# Reshaping an antibody against a head-tail adaptor protein

Our target is a head-tail adaptor protein from an unclassified Sphingomonas, possibly just one domain of it. The site is a surface of strands and loops that mixes charged, polar and hydrophobic side chains. Every structure and binding effect we discuss is predicted by computation, and none is measured.

The target: MQAGKYNRRIAIYRPVPVSDGVGGQTEDWRLIGHRRVRGRPVGGSQSDVSGMLADQQSWRIEMRKMDIRTGYRVVLDGARYRVRSAVDPDGGRRDLVVLIDMELPE

The starting antibody Fv: VH: QVQLQESGPGLVAPSQSLSITCTVSGFSLTSSIVNWVRQPPGKGLEWLGMITNSGIGLYNSALKSRLSISKDNSKSQVFLKMNSLHTDDTARYYCARQGFPGIAYWGQGTTLTVSS VL: DIVLTQSPASLSASVGETVTITCRASGNIYHLLAWYQQKQGKSPQLLVYSASDLADGVPSRFSGSGSGTQYSLKINSLQPEDFGSYYCQHFYSYPYTFGGGTKLEIK

Computed backbone of the complex, before any changes:
């Protein structure tokens, strides 16, 4: 039974285009909410010693349905992630499975 | 419960290398981020870098060429290595567990003195 | 790199006074800011996370506020145990820099 594992808190931001004052747009972020979620790390290789670069730090999270989509930003454990996907796993319209990838430098 | 404890050499000569071990308990390194922070005597806090759940090291750009962070998940240990030490590296070195957003759990720190 | 400018660098105040310490970021950090207290010879202790949330066990005379690039830590009714150094830190982008610190001395 894993139902009692909603012990991580995330903050969710959506992108908002903002004028740069010279006829273009830049990207800003609006906090749209906090959620308690269940999650586990996925992807990447923590014990792989093949000598390759670690590709990504990712999480699979389960949460109640809300407005969260590809390209949104999530803060989990103080680290910044980008939403890769958010899907309703069985069409029940109550839950989402969200995959997020850490925003790593260059 | 959650604990971090640093262990290091104390005194090191210039140009040598530093190795500090952070031993953790009460949480898993496979689901947590650990930071390294230092503080020279009488001065402020300086972020050195961190190691992610999956083992990616991220570093303060000013120190990246001399700095390496790694871990052993099965031993619950995080390692800080720094090469080519100078006297300016004299500081108290902390490892700390990152949370949302902020660092609630710090080790007590270990002092490194770099002196000829 | 985002630079955090803390002010004042030092502050002297009497027990019972209210003080405010500021942390100004060189770019938007979206509330991803923590405040720490450090007493001499001790590890830093988290006071505030997410700009305005008090850490467990922190007295309610402490409060954090702000948004965008401007953040503050307010200490109401100073107590003798509040002297020490205070630091802000952001968690928006790498490196996770600290402010330069504020040394609070009780008169």
């Amino acid at each position: 039974m894993q139902a009692g594992k909603y012990n991580r808190r995330i903050a969710i931001y959506r992108p908002v285009p903002v004028s740069d004052g010279v006829g273009g747009q830049t990207e800003d972020w609006r906090l749209i909410g906090h959620r308690r979620v269940r999650g586990r790390p996925v992807g990447g290789s923590q014990s792989d010693v093949s000598g390759m670069l670690a590709d990504q730090q990712s999480w699979r999270i389960e949460m109640r349905k809300m407005d969260i989509r590809t390209g949104y930003r999530v803060v989990l454990d103080g680290a910044r992630y980008r939403v890769r996907s958010a899907v309703d796993p069985d069409g029940g319209r109550r839950d989402l499975v969200v995959l997020i990838d850490m925003e790593l430098p260059e | 419960q959650v604990q971090l404890q640093e262990s290091g050499p104390g005194l090191v000569a210039p140009s040598q290398s530093l190795s500090i071990t952070c031993t953790v308990s009460g949480f898993s390194l496979t689901s947590s981020i650990v930071n390294w922070v230092r503080q020279p005597p009488g001065k402020g806090l300086e972020w050195l870098g961190m190691i992610t759940n999956s083992g990616i090291g991220l570093y303060n750009s000013a120190l990246k060429s001399r700095l390496s962070i790694s871990k052993d998940n099965s031993k619950s240990q995080v390692f800080l290595k720094m090469n080519s030490l100078h006297t300016d590296d004299t500081a108290r070195y902390y490892c700390a567990r990152q949370g949302f957003p902020g660092i609630a759990y710090w080790g007590q720190g270990t002092t490194l003195t770099v002196s000829s | 790199d985002i630079v955090l400018t803390q002010s004042p660098a030092s502050l002297s105040a009497s027990v019972g006074e209210t003080v405010t310490i500021t942390c100004r970021a060189s770019g938007n950090i979206y509330h991803l800011l923590a405040w720490y207290q450090q007493k001499q010879g001790k590890s830093p202790q988290l006071l505030v996370y997410s700009a305005s949330d008090l850490a467990d066990g922190v007295p309610s005379r402490f409060s954090g506020s702000g948004s965008g690039t401007q953040y503050s830590l307010k200490i109401n009714s100073l107590q003798p145990e509040d002297f020490g150094s205070y630091y802000c830190q952001h968690f928006y982008s790498y490196p996770y820099t600290f402010g330069g610190g504020t040394k609070l001395e009780i008169k």

Numbering runs sequentially along each chain, without an antibody numbering scheme. Antibody residues carry VH or VL, and unmarked residues belong to the target. Each candidate is built on the running best and compared with it.

## 1. VH 53 and VH 100

We begin in VH with N to F at position 53 and F to V at position 100. The asparagine, in CDR-H2, packs against Q57 and hydrogen-bonds to it through its backbone; the phenylalanine, in CDR-H3, rests on R9.

This candidate outperforms the start in silico and becomes the running best. VH F53 spreads across P41, Q57, W59 and M102, while VH V100 only grazes D77 and G78. Covering that largely hydrophobic patch plausibly helps, though either change could contribute.

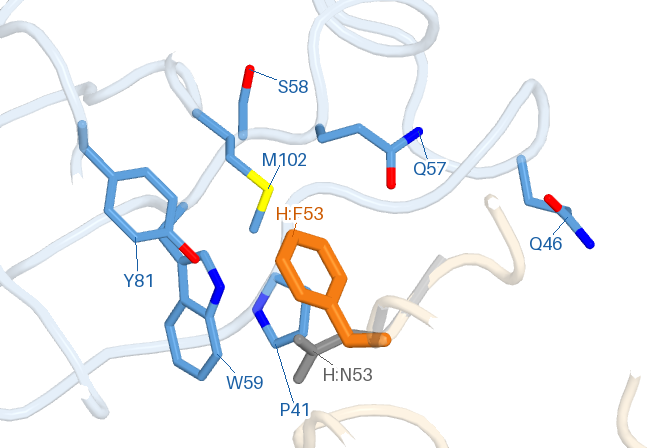
VH N to F at position 53 near P41, Q57, W59 and M102, with the old side chain gray, the new one orange and target residues blue. These views use one predicted model apiece and draw its polar contacts as dashes; the text goes by what most predictions agree on, which may be fewer bonds.

## 2. VL 92 and VL 94

Next, in CDR-L3, come Y to V at position 92 and Y to R at position 94. The first tyrosine packs against R80 and hydrogen-bonds to it through both backbone and side chain; the second lies on P105.

The candidate is predicted to bind far worse, and no reliable pose emerges. Removing two broad rings probably costs packing.

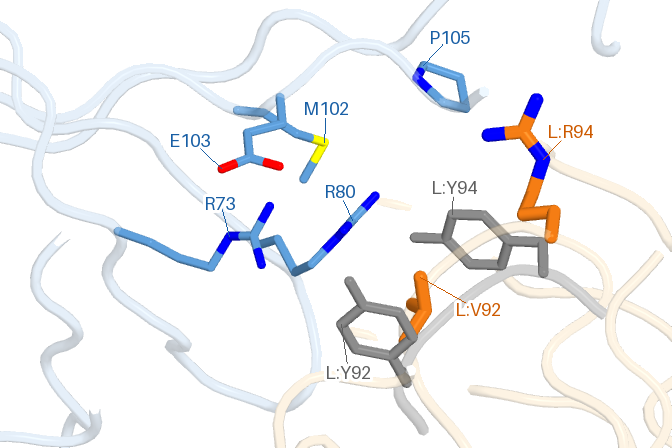
VL Y to V at position 92 and Y to R at position 94, with R73, R80 and P105.

## 3. VH 101 and VL 30

Now we try P to Y at VH position 101 and Y to W at VL position 30. The proline touches G78. The tyrosine, in CDR-L1, hydrogen-bonds to D28, packs on D28 and W29, and bonds to Y13 through its backbone.

The modelled interaction gets much weaker. Without a dependable pose, we can only suspect that the bulkier rings fit poorly.

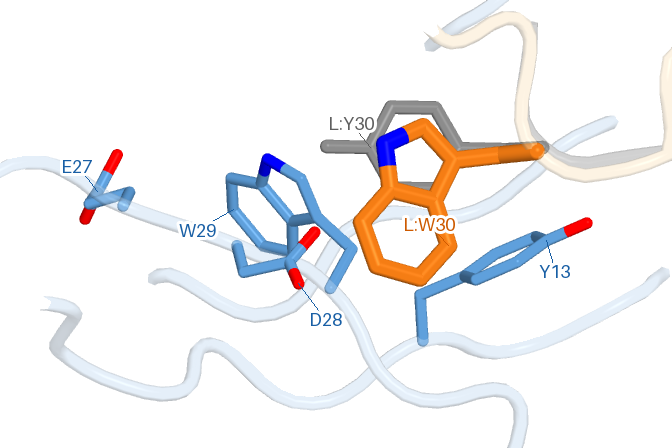
VL Y to W at position 30, laid onto the earlier design's pose beside Y13, D28 and W29.

## 4. VL 30 and VL 96

Here VL takes Y to H at position 30 and Y to W at position 96. The former sits against D28 and W29; the latter just brushes G78 and A79.

This pair underperforms in silico. VL H30 keeps the bonds to Y13 and D28, and VL W96 packs on A79. However, VH Q98 and VH G99 lose their bonds to G78, and VL Y92 trades its side-chain bond from R80 to R73. The tryptophan may disturb neighbouring CDR-H3.

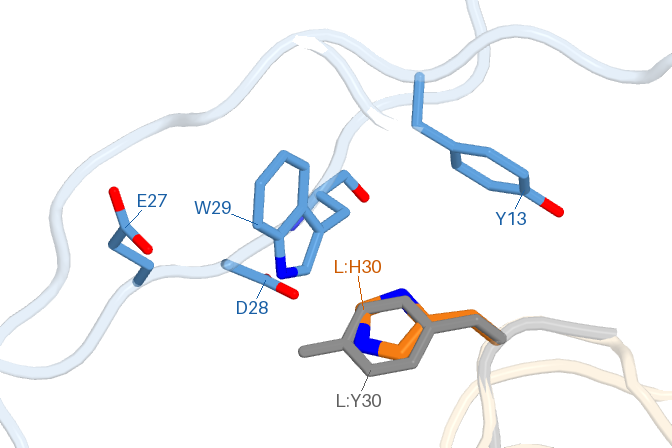
VL Y to H at position 30, with Y13, D28 and W29.

## 5. VH 31 and VL 92

Consider S to A at VH position 31 and Y to F at VL position 92. The serine, in CDR-H1, hydrogen-bonds to R8 and touches P41 and W59; the tyrosine's hydroxyl bonds to R80.

Predicted binding is worse. The packing survives, but both side-chain hydrogen bonds disappear, suggesting that at least one of these arginines favors a polar partner.

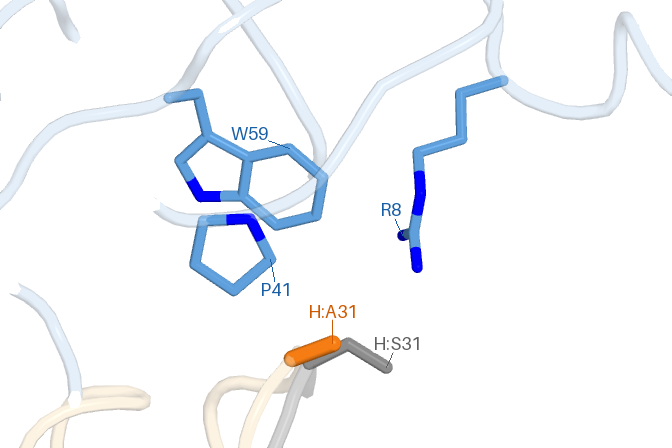
VH S to A at position 31, with R8, P41 and W59.

## 6. VH 56 and VH 101

In VH we make I to L at position 56, which packs on Q57, and P to I at position 101, which packs on G78.

The modelled interaction weakens. VH L56 additionally reaches L104, and VH I101 lies on V75. VH Q98 loses its bonds to the D77 and G78 backbone, although VH V100 gains one to G78. Proline's rigidity may have been helping to shape CDR-H3.

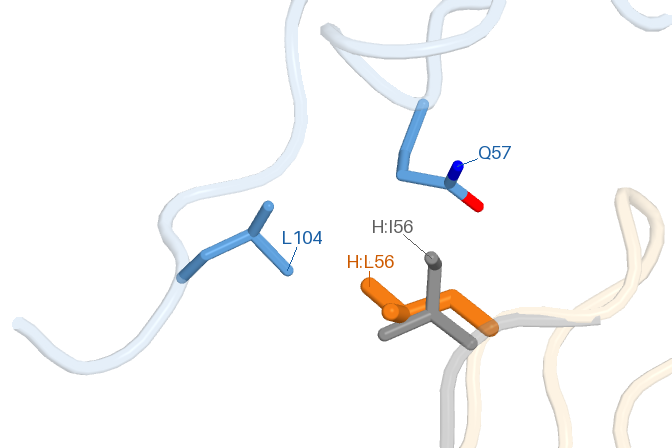
VH I to L at position 56, with Q57 and L104.

## 7. VH 100 and VH 101

Within CDR-H3, we try V to N at position 100 and P to Q at position 101. The valine skims D77 and G78, and the proline contacts G78.

In silico, this candidate underperforms badly. VH N100 only grazes N7, R8, R9 and D77, VH Q101 finds no stable contact, and VH S31 loses its packing on W59. Polar groups without good partners probably fail to repay the cost of shedding water.

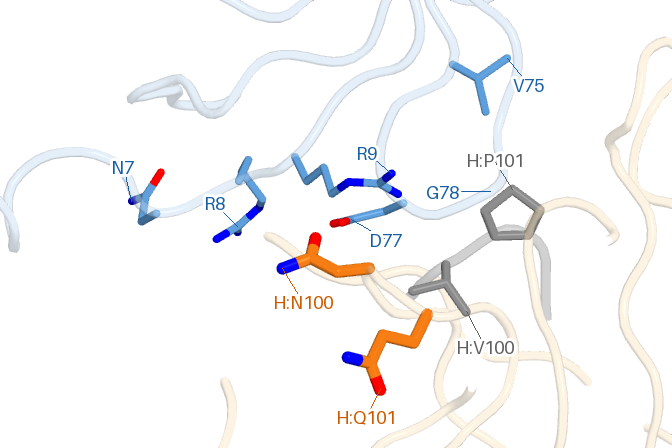
VH V to N at position 100 and P to Q at position 101, with R8, R9, V75, D77 and G78.

## 8. VH 31 and VL 92

Now take S to R at VH position 31 and Y to A at VL position 92. The old residues hydrogen-bond to R8 and R80, respectively.

The prediction is far worse binding, with no trustworthy pose. Arginine would bring like charge toward R8, and alanine removes the ring against R80; either could be costly.

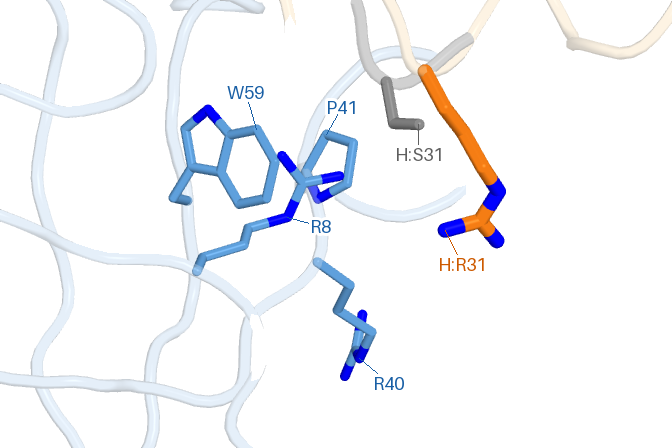
VH S to R at position 31, with R8, R40, P41 and W59.

## 9. VH 33 and VL 30

This candidate combines I to V at VH position 33, which hardly reaches A79 and M102, with Y to D at VL position 30, which contacts Y13, D28 and W29.

It underperforms by a wide margin in silico, and its pose is uncertain. Aspartate would give up aromatic packing and set a negative charge near D28, a plausible double penalty.

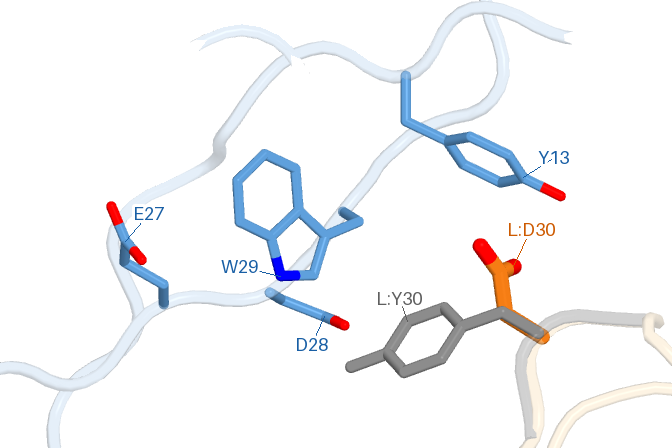
VL Y to D at position 30, laid onto the earlier design's pose beside Y13, D28 and W29.

## 10. VL 30 and VL 92

In VL we try Y to P at position 30 and Y to R at position 92. One tyrosine rests on D28 and W29, the other on R80.

Modelled binding weakens sharply, leaving no convincing pose. Proline lacks a backbone NH and may distort CDR-L1, while arginine may repel R80.

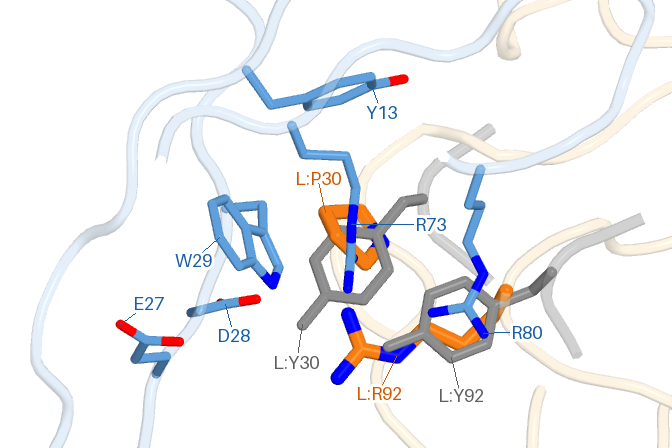
VL Y to P at position 30 and Y to R at position 92, with Y13, D28, W29, R73 and R80.

## 11. VH 53 and VL 94

Next are F to V at VH position 53 and Y to S at VL position 94. The phenylalanine covers P41, Q57, W59 and M102; the tyrosine covers P105.

This candidate is predicted to bind much worse and cannot be placed reliably. The smaller side chains probably leave those surfaces uncovered.

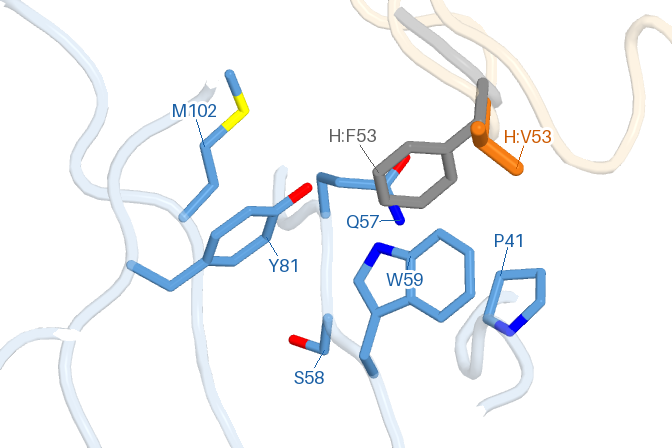
VH F to V at position 53, with P41, Q57, W59 and M102.

## 12. VH 31 and VH 98

In VH we make S to D at position 31 and Q to N at position 98. The serine bonds to R8, and the glutamine to the backbone of D77 and G78.

The modelled interaction gets stronger, and both changes enter the running best. VH D31 forms a salt bridge with R8 and still packs on P41 and W59. VH N98 keeps only the D77 bond. The charge pairing may outweigh several losses, including VH G99's bond to G78 and VL Y92's side-chain bond to R80, but it is not tested alone.

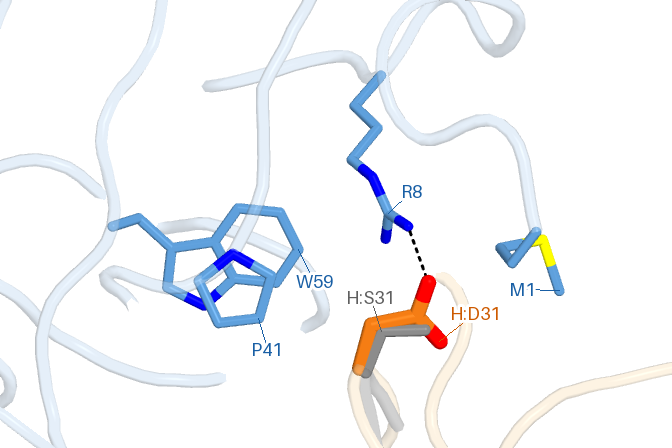
VH S to D at position 31, with R8, P41 and W59.

## 13. VH 58 and VL 32

Here we have L to F at VH position 58, which packs on L104 and P105, and L to I at VL position 32, which packs on V75.

Predicted binding is far worse. Both keep their partners, and VL I32 adds Y13. Elsewhere, VL gains bonds to R9 and H34, while VH F53 loses M102 and VH S54 loses a bond to the Q56 backbone. These contacts do not explain so large a drop.

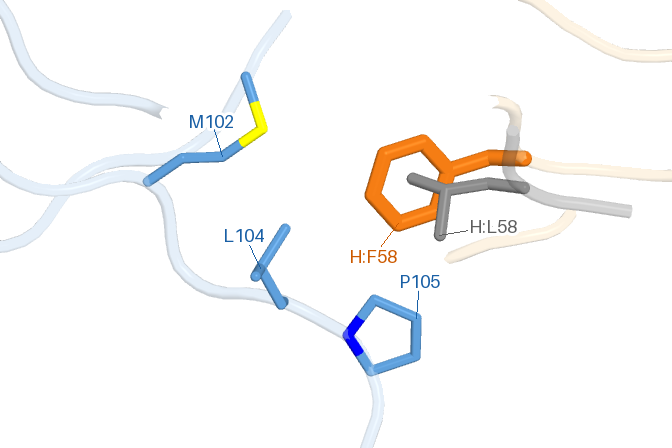
VH L to F at position 58, with M102, L104 and P105.

## 14. VH 101 and VL 32

We pair P to I at VH position 101 with L to I at VL position 32. Both old residues currently touch V75.

The candidate underperforms in silico. VH I101 stays on V75, but VL I32 leaves it for Y13, and VH L58 loses L104. Despite added contacts with G78, isoleucine's branching near the backbone may fit these positions less well.

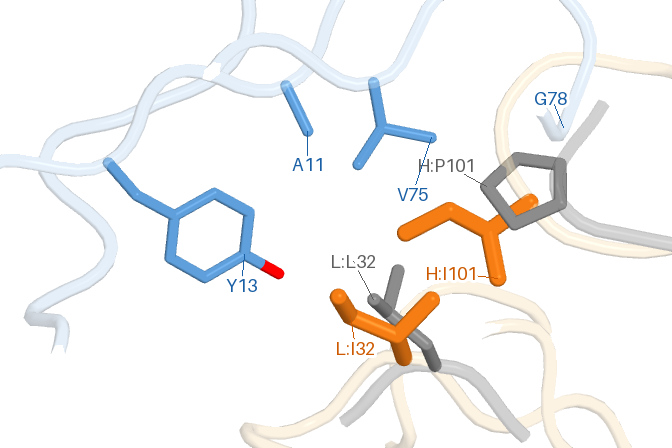
VH P to I at position 101 and VL L to I at position 32, with Y13, V75 and G78.

## 15. VH 52 and VL 94

Now come T to I at VH position 52 and Y to N at VL position 94. The threonine bonds to Q57 and packs on M102; the tyrosine lies on P105.

The modelled interaction becomes much weaker. Both still touch their packing partners, but VH I52 cannot bond to Q57, and bonds from VH S54 to Q56 and VL Y96 to G78 vanish. The missing hydroxyl and the smaller side chain over P105 could both matter.

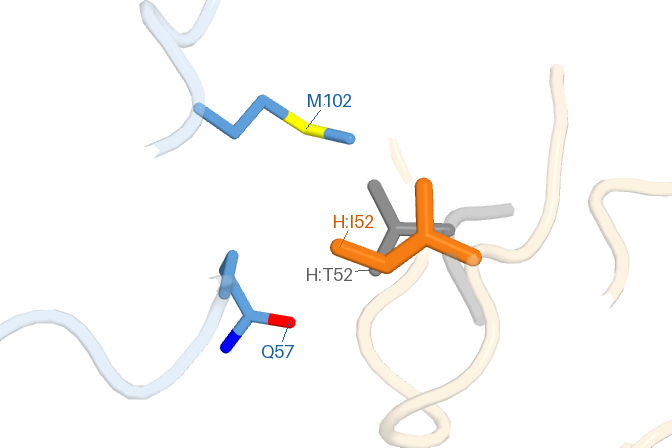
VH T to I at position 52, with Q57 and M102.

## 16. VH 53 and VH 98

In VH we try F to R at position 53, on the patch around W59, and N to T at position 98, which bonds to the D77 backbone.

This pair is predicted to bind far worse, with no credible pose. A charge probably suits that patch poorly, and threonine may be too short to reach D77.

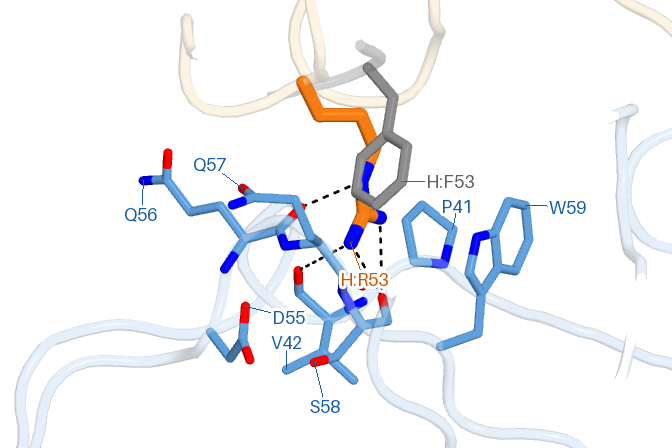
VH F to R at position 53, with P41, Q57 and W59.

## 17. VH 56 and VL 96

Consider I to L at VH position 56 and Y to R at VL position 96. The isoleucine packs on Q57, and the tyrosine now bonds to the G78 backbone.

This candidate outperforms the running best in silico, and we keep both changes. VH L56 adds L104, and VL R96 preserves the G78 bond. VL L32 gains packing on R80 and VL Y92 regains its side-chain bond there, while VH F53 loses M102. The same leucine appeared in candidate 6, which underperformed, so its effect may depend on the accompanying changes.

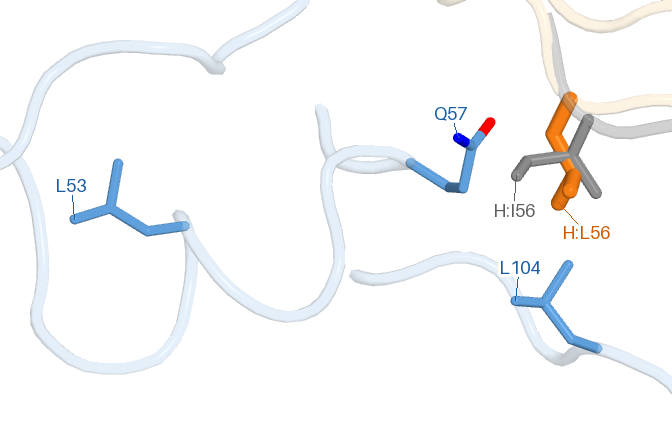
VH I to L at position 56, with Q57 and L104.

## What the predictions favor

Candidate 17 is the overall best, with a confidently modelled interface and far better predicted binding than the start. It carries VH D31, F53, L56, N98 and V100, together with VL R96.

Its sequence: VH: QVQLQESGPGLVAPSQSLSITCTVSGFSLTDSIVNWVRQPPGKGLEWLGMITFSGLGLYNSALKSRLSISKDNSKSQVFLKMNSLHTDDTARYYCARNGVPGIAYWGQGTTLTVSS VL: DIVLTQSPASLSASVGETVTITCRASGNIYHLLAWYQQKQGKSPQLLVYSASDLADGVPSRFSGSGSGTQYSLKINSLQPEDFGSYYCQHFYSYPRTFGGGTKLEIK

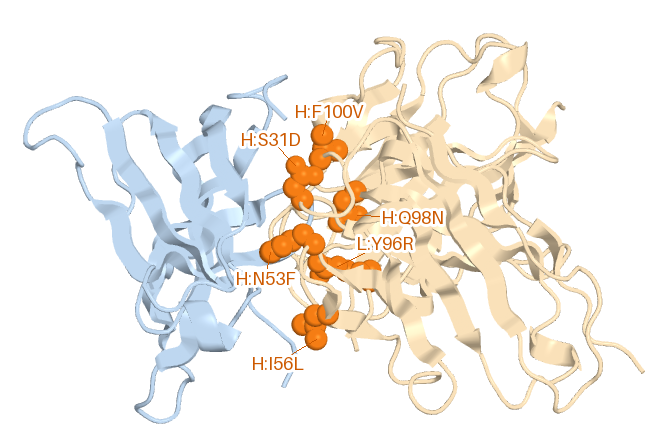
The final complex, with the target pale blue, the antibody pale orange and side chains that differ from the start as orange spheres.

Because every change comes in a pair, individual preferences remain inferences. The predictions favor an acidic side chain at VH 31 facing R8, an aromatic ring at VH 53 over P41 and W59, and a small hydrogen-bonding residue at VH 52 beside Q57. Leucines at VH 56 and 58 cover L104 and P105. VH N98 and VL R96 bond to the D77–G78 backbone, while VH P101 and VL L32 pack on V75.

They also favor keeping tyrosines at VL 30 against D28 and W29, VL 92 against R80, and VL 94 against P105. Avoid shrinking these rings, bringing like charges toward R8, R80 or D28, or putting unpartnered polar groups at VH 100 and 101. Extra contacts alone do not ensure better predicted binding.